Q: What is the target here, and what is the binder?

A: The target is Prp, a ribosomal processing cysteine protease from Eubacteriales, and the chain shown may be one domain of it. In bacteria, this enzyme trims a ribosomal protein. The binder is a nanobody. The binding effects discussed here are all computed, as are the structures; none has been measured in a laboratory.

Q: These are the two sequences, each numbered straight along the chain as shown, not by an antibody scheme.
Target sequence: MTKIRFTLKSGQPVSFLMEGHAGAGLSGNDIVCAALSSAAYMAANTITDVMGVRADAAVSDARFSLSLPDDTPREAIQVMEGLRLHFVQLEDQYPASIQLENTEV
Starting nanobody: DVQLQESGGGSVQAGGSLTLSCTASGLLLDYRAIGWYRQAPGKERELIATINLYGGANYKDSVQGRFIITRDNTGDNTKSTVTLQMNRLKPEDTAVYYCNTLDAMRGIDTWGQGTRVTVSS

A model of the two together, with the target as the first chain:
Amino acid sequence: MTKIRFTLKSGQPVSFLMEGHAGAGLSGNDIVCAALSSAAYMAANTITDVMGVRADAAVSDARFSLSLPDDTPREAIQVMEGLRLHFVQLEDQYPASIQLENTEV
Amino acid sequence: DVQLQESGGGSVQAGGSLTLSCTASGLLLDYRAIGWYRQAPGKERELIATINLYGGANYKDSVQGRFIITRDNTGDNTKSTVTLQMNRLKPEDTAVYYCNTLDAMRGIDTWGQGTRVTVSS
């Protein structure tokens, strides 16, 4: 089971936390875990390197998180929204393997 | 792993110019955004300029129009240089200047050791 929480600010995703597999370096045979991690890494690299957003990324004991600063461009928020939509669709396909939550702050 | 080294700091009179360099090495550095920060005595470290992988730059208002950040990713994927051209320097620009990059997949911030800039009135 992989747990994912998006934090929303005015309905817009500004951070996520992924738990239940290593955020850095996939080592398991779990295809669902690999799909989640690959999508999260692509979003993080797009935001931080392609767009140059100074985000806060953290990796520890099967946890991966990314938090966007208050002055994040709209385009980077849209990448986070695309990731959230992708995870909603993966949760629909693998409901026993993925638990997705959204929390408004 | 990415390693960063700043150079080009020193002392200059107000109105003068300095060029700082951040040399970075690593397999994928040409695909990394780099930020310049500074820390004045007794103050918190502040972000002053960023450059994305395309060379797109953003600046803090206090340096806009005076500082220019550029990058050179020419042909050697194991070595990259990011340059901060600082013009019309003021005593308030006195600080230790750091370059930084983030490996988001590993959650690792990499900082250089810093280079000191002193601007005399």
């Amino acid at each position: 089971m992989t747990k994912i929480r998006f934090t929303l600010k005015s309905g817009q995703p500004v951070s996520f936390l992924m738990e239940g597999h290593a955020g850095a370096g996939l080592s398991g045979n779990d295809i669902v875990c690999a799909a989640l991690s690959s999508a999260a890494y692509m979003a993080a690299n797009t935001i931080t390197d392609v767009m140059g957003v100074r985000a806060d990324a953290a990796v520890s004991d099967a946890r991966f998180s990314l938090s966007l600063p208050d002055d994040t461009p709209r385009e980077a928020i849209q990448v986070m929204e695309g990731l959230r939509l992708h995870f909603v669709q993966l949760e629909d396909q693998y409901p026993a393997s993925i638990q997705l939550e959204n929390t408004e702050v | 792993d990415v390693q960063l080294q700043e150079s080009g700091g020193g002392s200059v009179q107000a109105g003068g110019s300095l060029t700082l360099s951040c040399t970075a090495s690593g397999l994928l550095l040409d695909y990394r955004a780099i930020g310049w920060y500074r820390q004045a005595p007794g103050k918190e470290r502040e972000l002053i300029a960023t450059i994305n992988l395309y060379g797109g730059a953003n600046y803090k208002d206090s340096v806009q129009g005076r500082f220019i950040i550029t990058r050179d990713n020419t042909g050697d994927n194991t070595k990259s240089t990011v340059t901060l051209q600082m013009n019309r320097l003021k005593p308030e620009d006195t600080a230790v200047y750091y370059c930084n990059t983030l490996d988001a997949m590993r959650g690792i911030d990499t900082w250089g050791q810093g280079t000191r800039v002193t601007v005399s009135s």

Q: Where on the target does the nanobody sit?

A: The modelled site combines a helical stretch (Tyr41, Ala44, Asn45, Thr48, Asp49, Val50, Met51), a loop (Gly52, Arg54, Ala55) and strand residues (Ala57, Ala58, Val59, Phe64). It is largely nonpolar, with one acidic residue, Asp49, and one basic residue, Arg54. In the starting model, binder Arg32 forms a salt bridge with Asp49, the backbones of binder Ala33 and Leu53 hydrogen-bond to Asp49, and binder Asn100 hydrogen-bonds to Arg54. Binder Leu102, Ala104 and Met105 cover the helix and the neighbouring strand.

Q: Take Y54F in CDR2 with L102V in CDR3. One mutation removes a hydroxyl, the other shortens a greasy side chain. What happens?

A: The pair is predicted to diminish binding severely, so the parent sequence stays as it is. In the parent, Leu102 rests against target Thr48 and Ala57, while Tyr54 only grazes Val50. The variant has no reliably modelled pose, so its new contacts cannot be read. Valine's smaller size may leave the surface less well filled, but the two mutations are not separated.

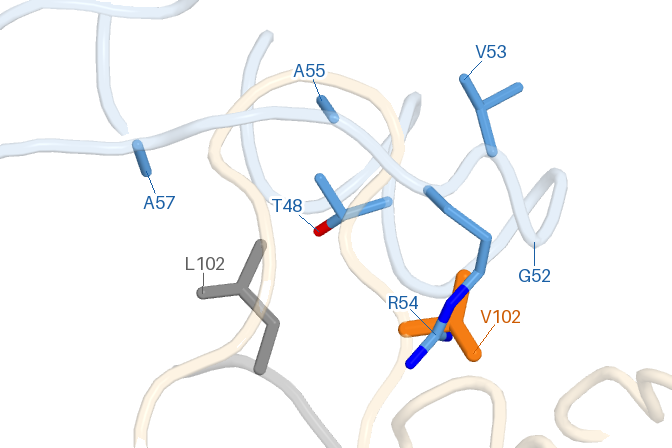
Close-up of L102V, with the old side chain in gray, the new one in orange and target residues, including Thr48, Arg54 and Ala57, in blue; the variant is laid onto the earlier design's pose. Here and below, any dashes link polar atoms that lie close in one sampled model; the description keeps to bonds found in a majority of the models.

Q: What if Y54F is paired with G35P instead, putting a rigid proline at the end of CDR1?

A: This variant is a much poorer predicted binder, and the parent sequence is kept. Gly35 makes only slight contact with target Arg54, and Tyr54 is just as marginal at Val50. Again the model settles on no dependable placement. Proline's rigidity could disturb the loop, though Y54F is present in both failing pairs and its own effect remains unknown.

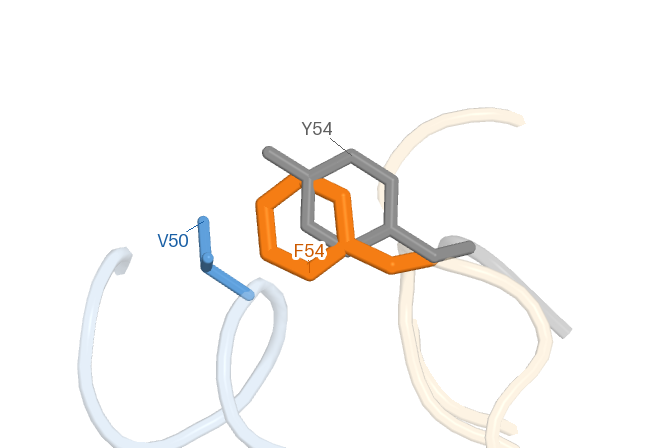
Close-up of Y54F beside target Val50, with the variant laid onto the earlier design's pose.

Q: Next, Y31L in CDR1 together with M105L in CDR3. Both put leucine at the interface. How does that fare?

A: Predicted affinity decreases sharply, and the parent sequence is unchanged. Tyr31 lightly touches target Asp49, and Met105 lies against Tyr41 and Asn45; the variant's own contacts are too uncertain to compare. Leucine offers nothing polar or charged to Asp49, which may count against Y31L, but the pair alone cannot say which mutation matters.

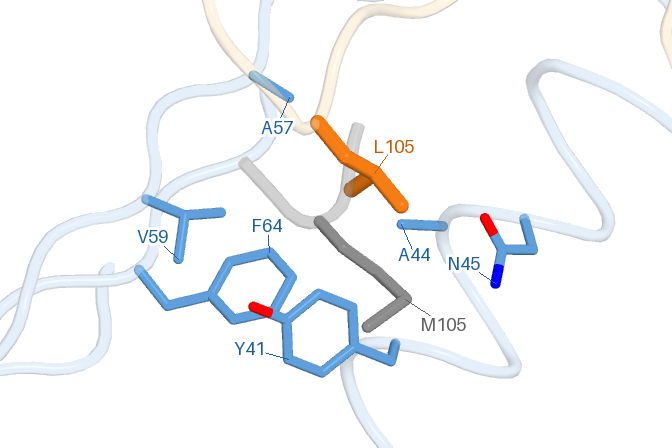
Close-up of M105L, with target residues including Tyr41, Ala44 and Asn45.

Q: Then consider M105L alone, swapping one nonpolar side chain for another of similar size.

A: Alone, it is still predicted to diminish binding by a large margin, so Met105 stays in the parent sequence. The methionine's packing against target Tyr41 and Asn45 has no trustworthy counterpart in the variant's model. Both side chains are nonpolar, so simple chemistry does not explain so large a drop.

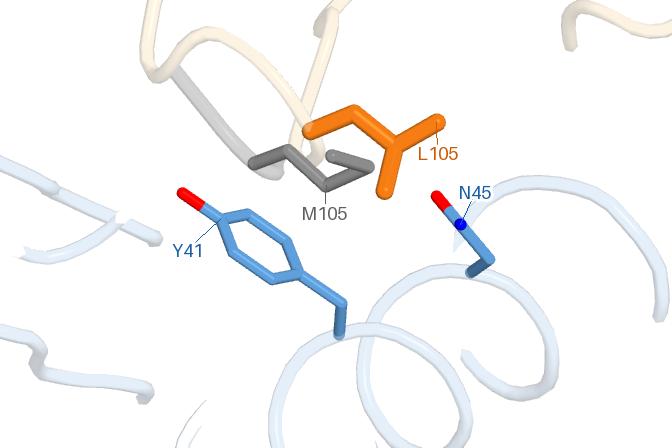
Close-up of M105L, with target Tyr41 and Asn45.

Q: What about Y31R in CDR1 with L53I in CDR2? The first adds a positive charge; the second only changes where a greasy side chain branches.

A: The double variant is a better predicted binder and becomes the new parent sequence. Arg31 touches target Asp49 as lightly as Tyr31 did. Ile53 keeps the backbone hydrogen bond to Asp49 and the packing on Asp49 and Val50. A positive charge near the acidic Asp49 is a plausible benefit, but the contacts barely change and the gain belongs to the pair.

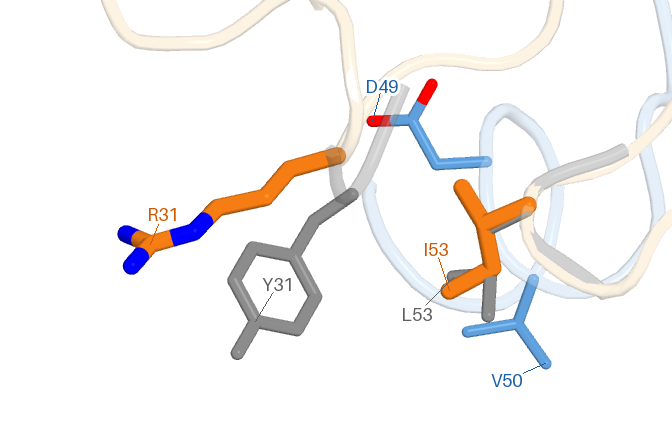
Close-up of L53I and Y31R, with target Asp49 and Val50.

Q: On that new parent, A33I puts a bulkier nonpolar side chain in CDR1. Does it help to fill more space?

A: No: predicted affinity decreases greatly, and Ala33 is retained. Ile33 keeps its backbone hydrogen bond to target Asp49 and gains packing on Thr48, Gly52, Val53 and Arg54. Elsewhere, though, binder Thr50 loses its packing on Arg54, Asn52 on Met51 and Leu102 on Thr48. The added bulk probably displaces neighbours that were already well placed.

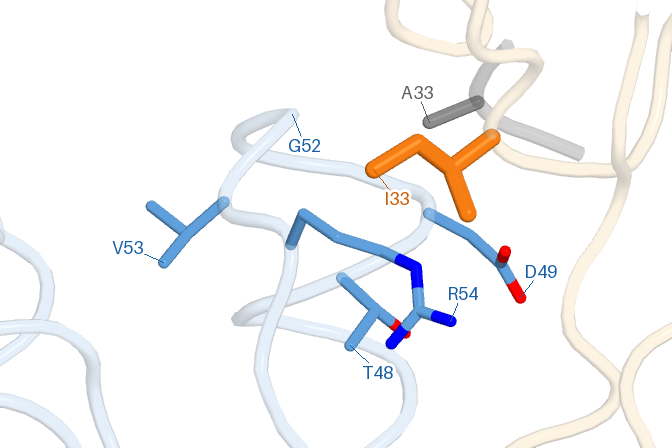
Close-up of A33I, with target residues including Thr48, Asp49 and Arg54.

Q: And M105L once more, now beside Arg31 and Ile53?

A: This time binding is predicted to be about unchanged, and the parent sequence keeps Met105. Leu105 packs on target Tyr41 and Asn45, just as methionine does. The tolerance fits two nonpolar side chains of similar size, yet the same mutation fails on the starting sequence. Its effect therefore depends on context, in a way the contacts do not explain.

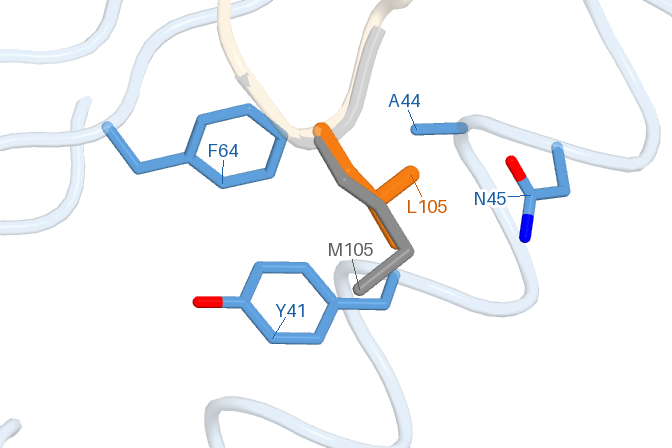
Close-up of M105L, with target residues including Tyr41, Ala44 and Asn45.

Q: Now I34L in CDR1 with G107K in CDR3: a subtle reshaping plus a long, charged side chain where there was none.

A: The combination is a far poorer predicted binder, so neither mutation is carried forward. Ile34 loses its slight contact with target Arg54, and position 107 loses its light touch on Ala57, Ala58 and Val59. The side chain of Thr50 gains a hydrogen bond to the backbone of Gly52, but Asn52 no longer packs on Val50 or Met51, and one of the Asn100 hydrogen bonds to Arg54 disappears. A charged lysine is a likely mismatch for that small, nonpolar patch, though I34L may contribute too.

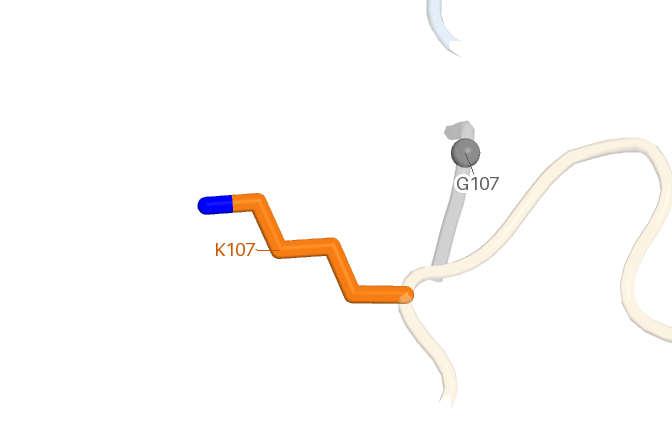
Close-up of G107K, with the old binder laid onto the new pose; no target residue is close enough to be drawn.

Q: How about D103S with M105F, both in CDR3? A charge goes, and an aromatic ring arrives.

A: Together they are predicted to diminish binding strongly, and the parent sequence stands. Phe105 actually touches more of the target, reaching Tyr41, Ala44, Asn45, Ala57 and Val59, and Ser103 grazes Thr48 and Ala57. But the whole binder shifts. Leu102 gains packing on Gly52 and Arg106 a hydrogen bond to Asn45, while Thr50 loses Arg54, Asn52 loses Met51 and Asn100 loses a hydrogen bond to Arg54. The larger ring may force that shift, although D103S cannot be excluded as a cause.

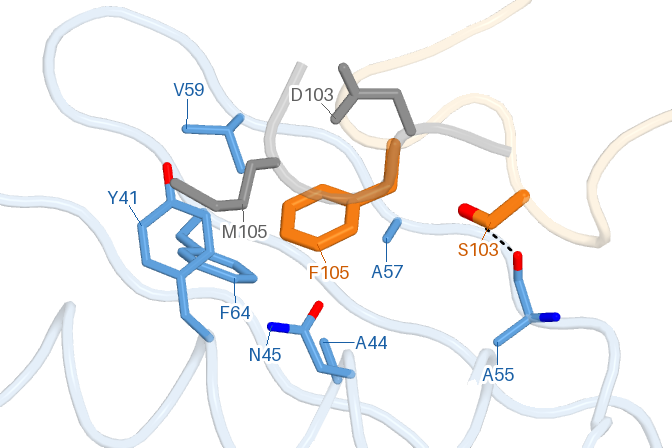
Close-up of M105F and D103S, with target residues including Tyr41, Asn45 and Ala57; the old binder is laid onto the new pose.

Q: Return to position 33 with A33Y, which brings both an aromatic ring and a hydroxyl.

A: It is a much worse predicted binder, and Ala33 remains. Tyr33 keeps the backbone hydrogen bond to target Asp49, packs on Thr48 and Arg54, and adds a hydrogen bond to Arg54. Binder Asp109 also gains a salt bridge with Arg54, and the Thr50 side chain bonds to the Gly52 backbone. Against that, Thr50 stops packing on Arg54 and Leu102 on Thr48. As with isoleucine, the likely problem is size: new contacts do not make up for disturbed ones.

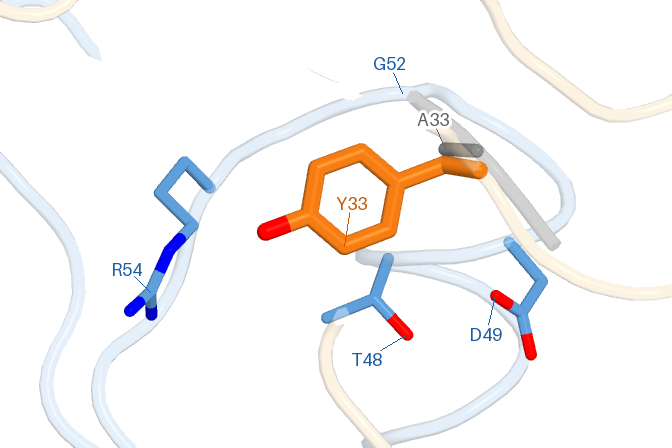
Close-up of A33Y, with target Thr48, Asp49, Gly52 and Arg54.

Q: What do D30S and R32Y do together? Both remove a charge from CDR1.

A: Predicted affinity falls steeply, leaving the parent sequence in place. Asp30 has no steady target contact, whereas Arg32 forms the salt bridge with target Asp49. The variant's pose is too uncertain to show what replaces it. Tyrosine cannot supply the positive charge that pairs with Asp49, a probable reason for the loss, though D30S was changed alongside it.

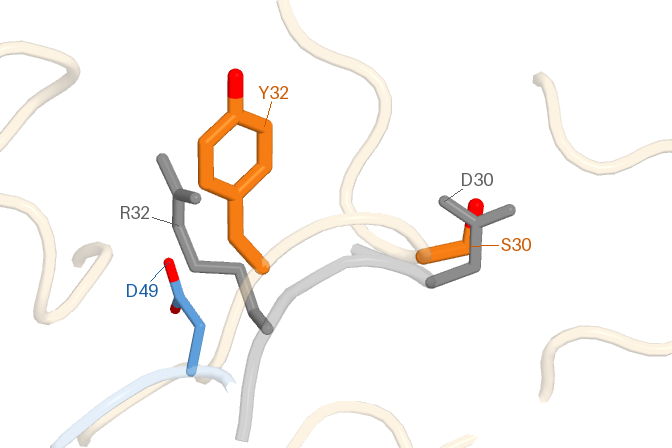
Close-up of R32Y and D30S, with target Asp49.

Q: Does A33I behave differently when N100Q, a longer amide in CDR3, joins it?

A: The pair is again predicted to be far weaker, and the parent sequence is kept. Asn100 normally makes two kinds of hydrogen bond to target Arg54, one through its backbone, while Ala33 sits against Asp49. No firm pose emerges for the variant. The bulk of Ile33 is already costly alone, so the share due to N100Q cannot be judged.

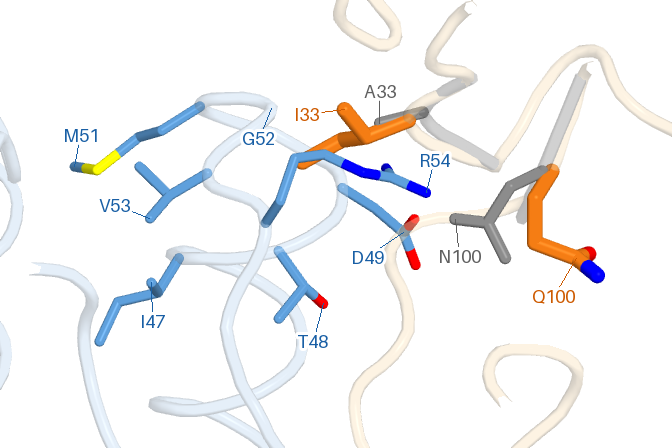
Close-up of A33I and N100Q, with target residues including Asp49, Met51 and Arg54; the variant is laid onto the earlier design's pose.

Q: T101G strips a CDR3 side chain back to nothing. What is the effect?

A: Predicted binding is about the same, and the parent sequence keeps Thr101. The residue only grazes target Arg54, before and after. Some packing does vanish elsewhere: Asn52 on Met51, Leu102 on Thr48 and Met105 on Asn45. The threonine side chain apparently contributes little, and those lost contacts carry no clear predicted penalty here.

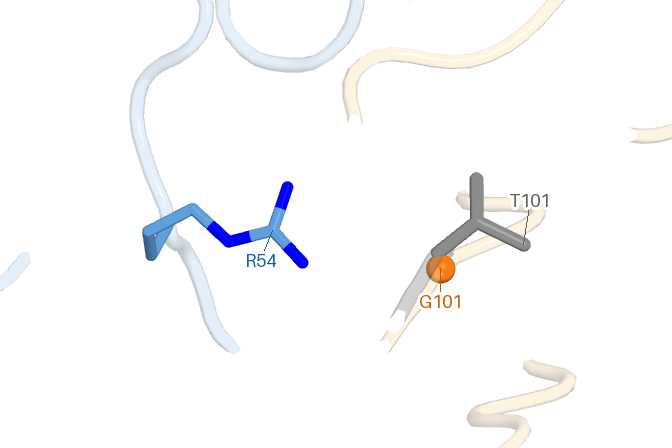
Close-up of T101G, with target Arg54.

Q: Now L102P, a rigid residue in the middle of CDR3.

A: This is a drastically poorer predicted binder, so Leu102 stays. Its packing on target Thr48 and Ala57 has no reliable equivalent in the proline model. Proline's rigidity probably does not suit this loop position.

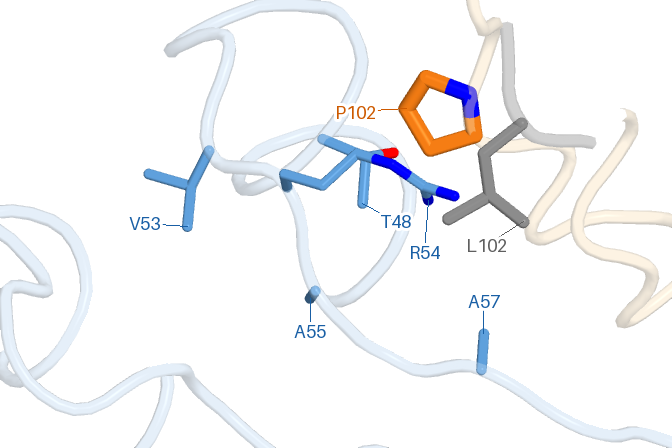
Close-up of L102P, with target residues including Thr48, Arg54 and Ala57.

Q: Suppose R31Y restores the original tyrosine while M105L is also introduced.

A: Binding is predicted to suffer badly, and the parent sequence keeps Arg31 and Met105. Tyr31 still brushes target Asp49, and Leu105 holds Tyr41 but loses Asn45. Since M105L alone is neutral on this parent, losing Arg31 looks harmful, at least alongside Leu105. The loss of positive charge near Asp49 is a reasonable explanation.

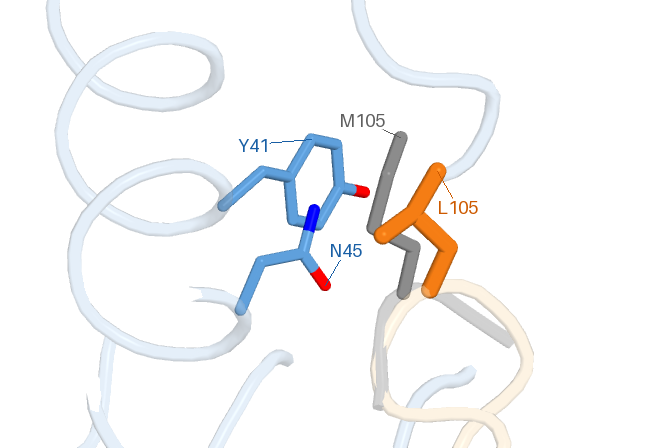
Close-up of M105L, with target Tyr41 and Asn45.

Q: I34D places a negative charge where CDR1 has a greasy side chain. How does it do?

A: It is predicted to weaken binding greatly, so Ile34 is retained. Ile34 makes only light contact with target Arg54, and the variant has no well-defined pose. An acid might be expected to attract Arg54, but a charge replacing a nonpolar side chain may instead unsettle the loop.

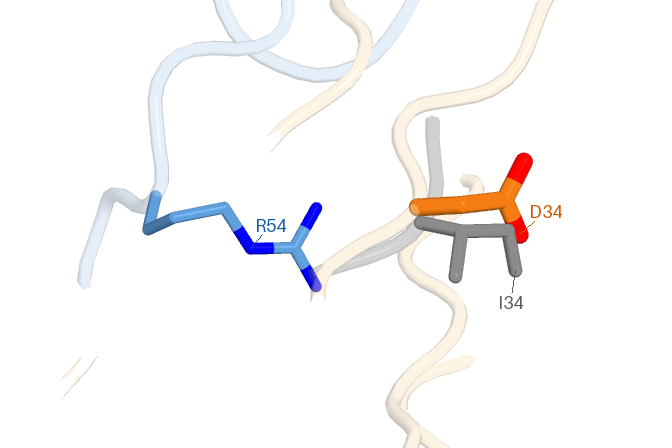
Close-up of I34D, with target Arg54; the variant is laid onto the earlier design's pose.

Q: And L102I, which keeps the size and greasiness of leucine but changes its shape?

A: Predicted affinity increases, and Ile102 enters the parent sequence. The side chain trades its packing on target Thr48 and Ala57 for packing on Arg54, while Met105 loses Asn45. Isoleucine keeps the nonpolar character and size of leucine, which may explain why it is accepted, but the contact changes do not clearly account for an improvement.

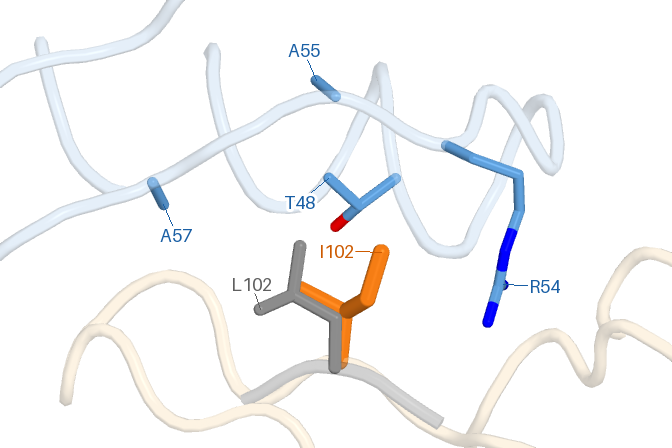
Close-up of L102I, with target Thr48, Arg54, Ala55 and Ala57.

Q: Consider A104V, a modest increase in bulk in CDR3.

A: It is a poorer predicted binder, though not drastically so, and Ala104 stays. Val104 keeps its packing on target Ala44 and Thr48 and adds Ala57, but Arg32 loses its salt bridge with Asp49. The extra bulk may cost more through that lost charge pair than it gains in packing.

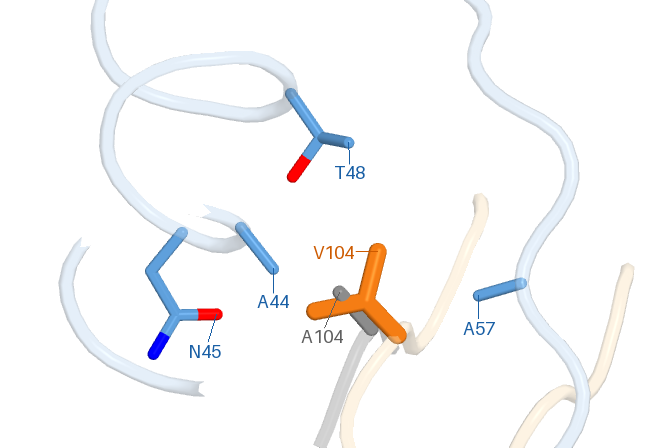
Close-up of A104V, with target Ala44, Asn45, Thr48 and Ala57.

Q: Which sequence ends up as the best, and how does it compare with the start?

A: The best is the parent sequence carrying Y31R, L53I and L102I. It is a far better predicted binder than the starting nanobody, although confidence in its modelled interface is only moderate.
Final nanobody: DVQLQESGGGSVQAGGSLTLSCTASGLLLDRRAIGWYRQAPGKERELIATINIYGGANYKDSVQGRFIITRDNTGDNTKSTVTLQMNRLKPEDTAVYYCNTIDAMRGIDTWGQGTRVTVSS

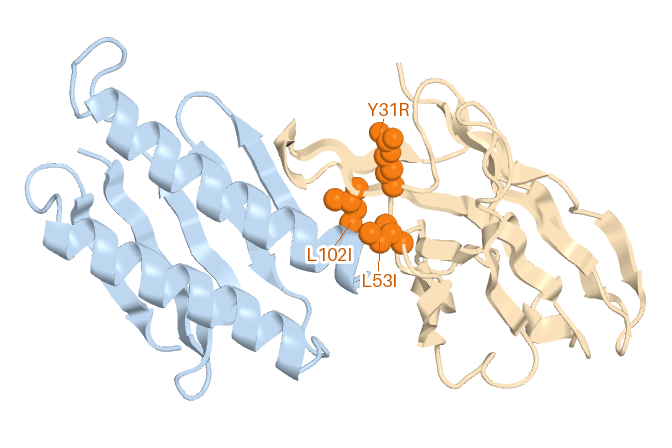
The whole final complex, with the target in pale blue, the binder in pale orange and the side chains that differ from the start as orange spheres.

Q: So what does this target want from a binder?

A: The predictions favor positive charge facing target Asp49. Arg32 supplies the salt bridge, and Arg31 appears helpful nearby, though its gain came jointly with L53I. Ile53 suits the nonpolar edge at Val50, with the same caveat. Position 33 should stay small, since both larger residues tried alone there gain contacts yet bind far worse in the predictions. Position 104 also favors alanine over valine.

At target Arg54, Asn100 provides hydrogen bonds worth keeping, although its replacement was never tested alone. Position 102 wants a nonpolar side chain: isoleucine is favored over leucine, proline is strongly disfavored, and valine fails only in a pair. Against Tyr41, position 105 suits methionine, with leucine tolerated only in the right context and phenylalanine doubtful. Position 34 should stay nonpolar, as aspartate there is costly. Above all, the predictions advise against judging a mutation by the contacts it adds: several variants gain contacts and are still predicted to bind worse.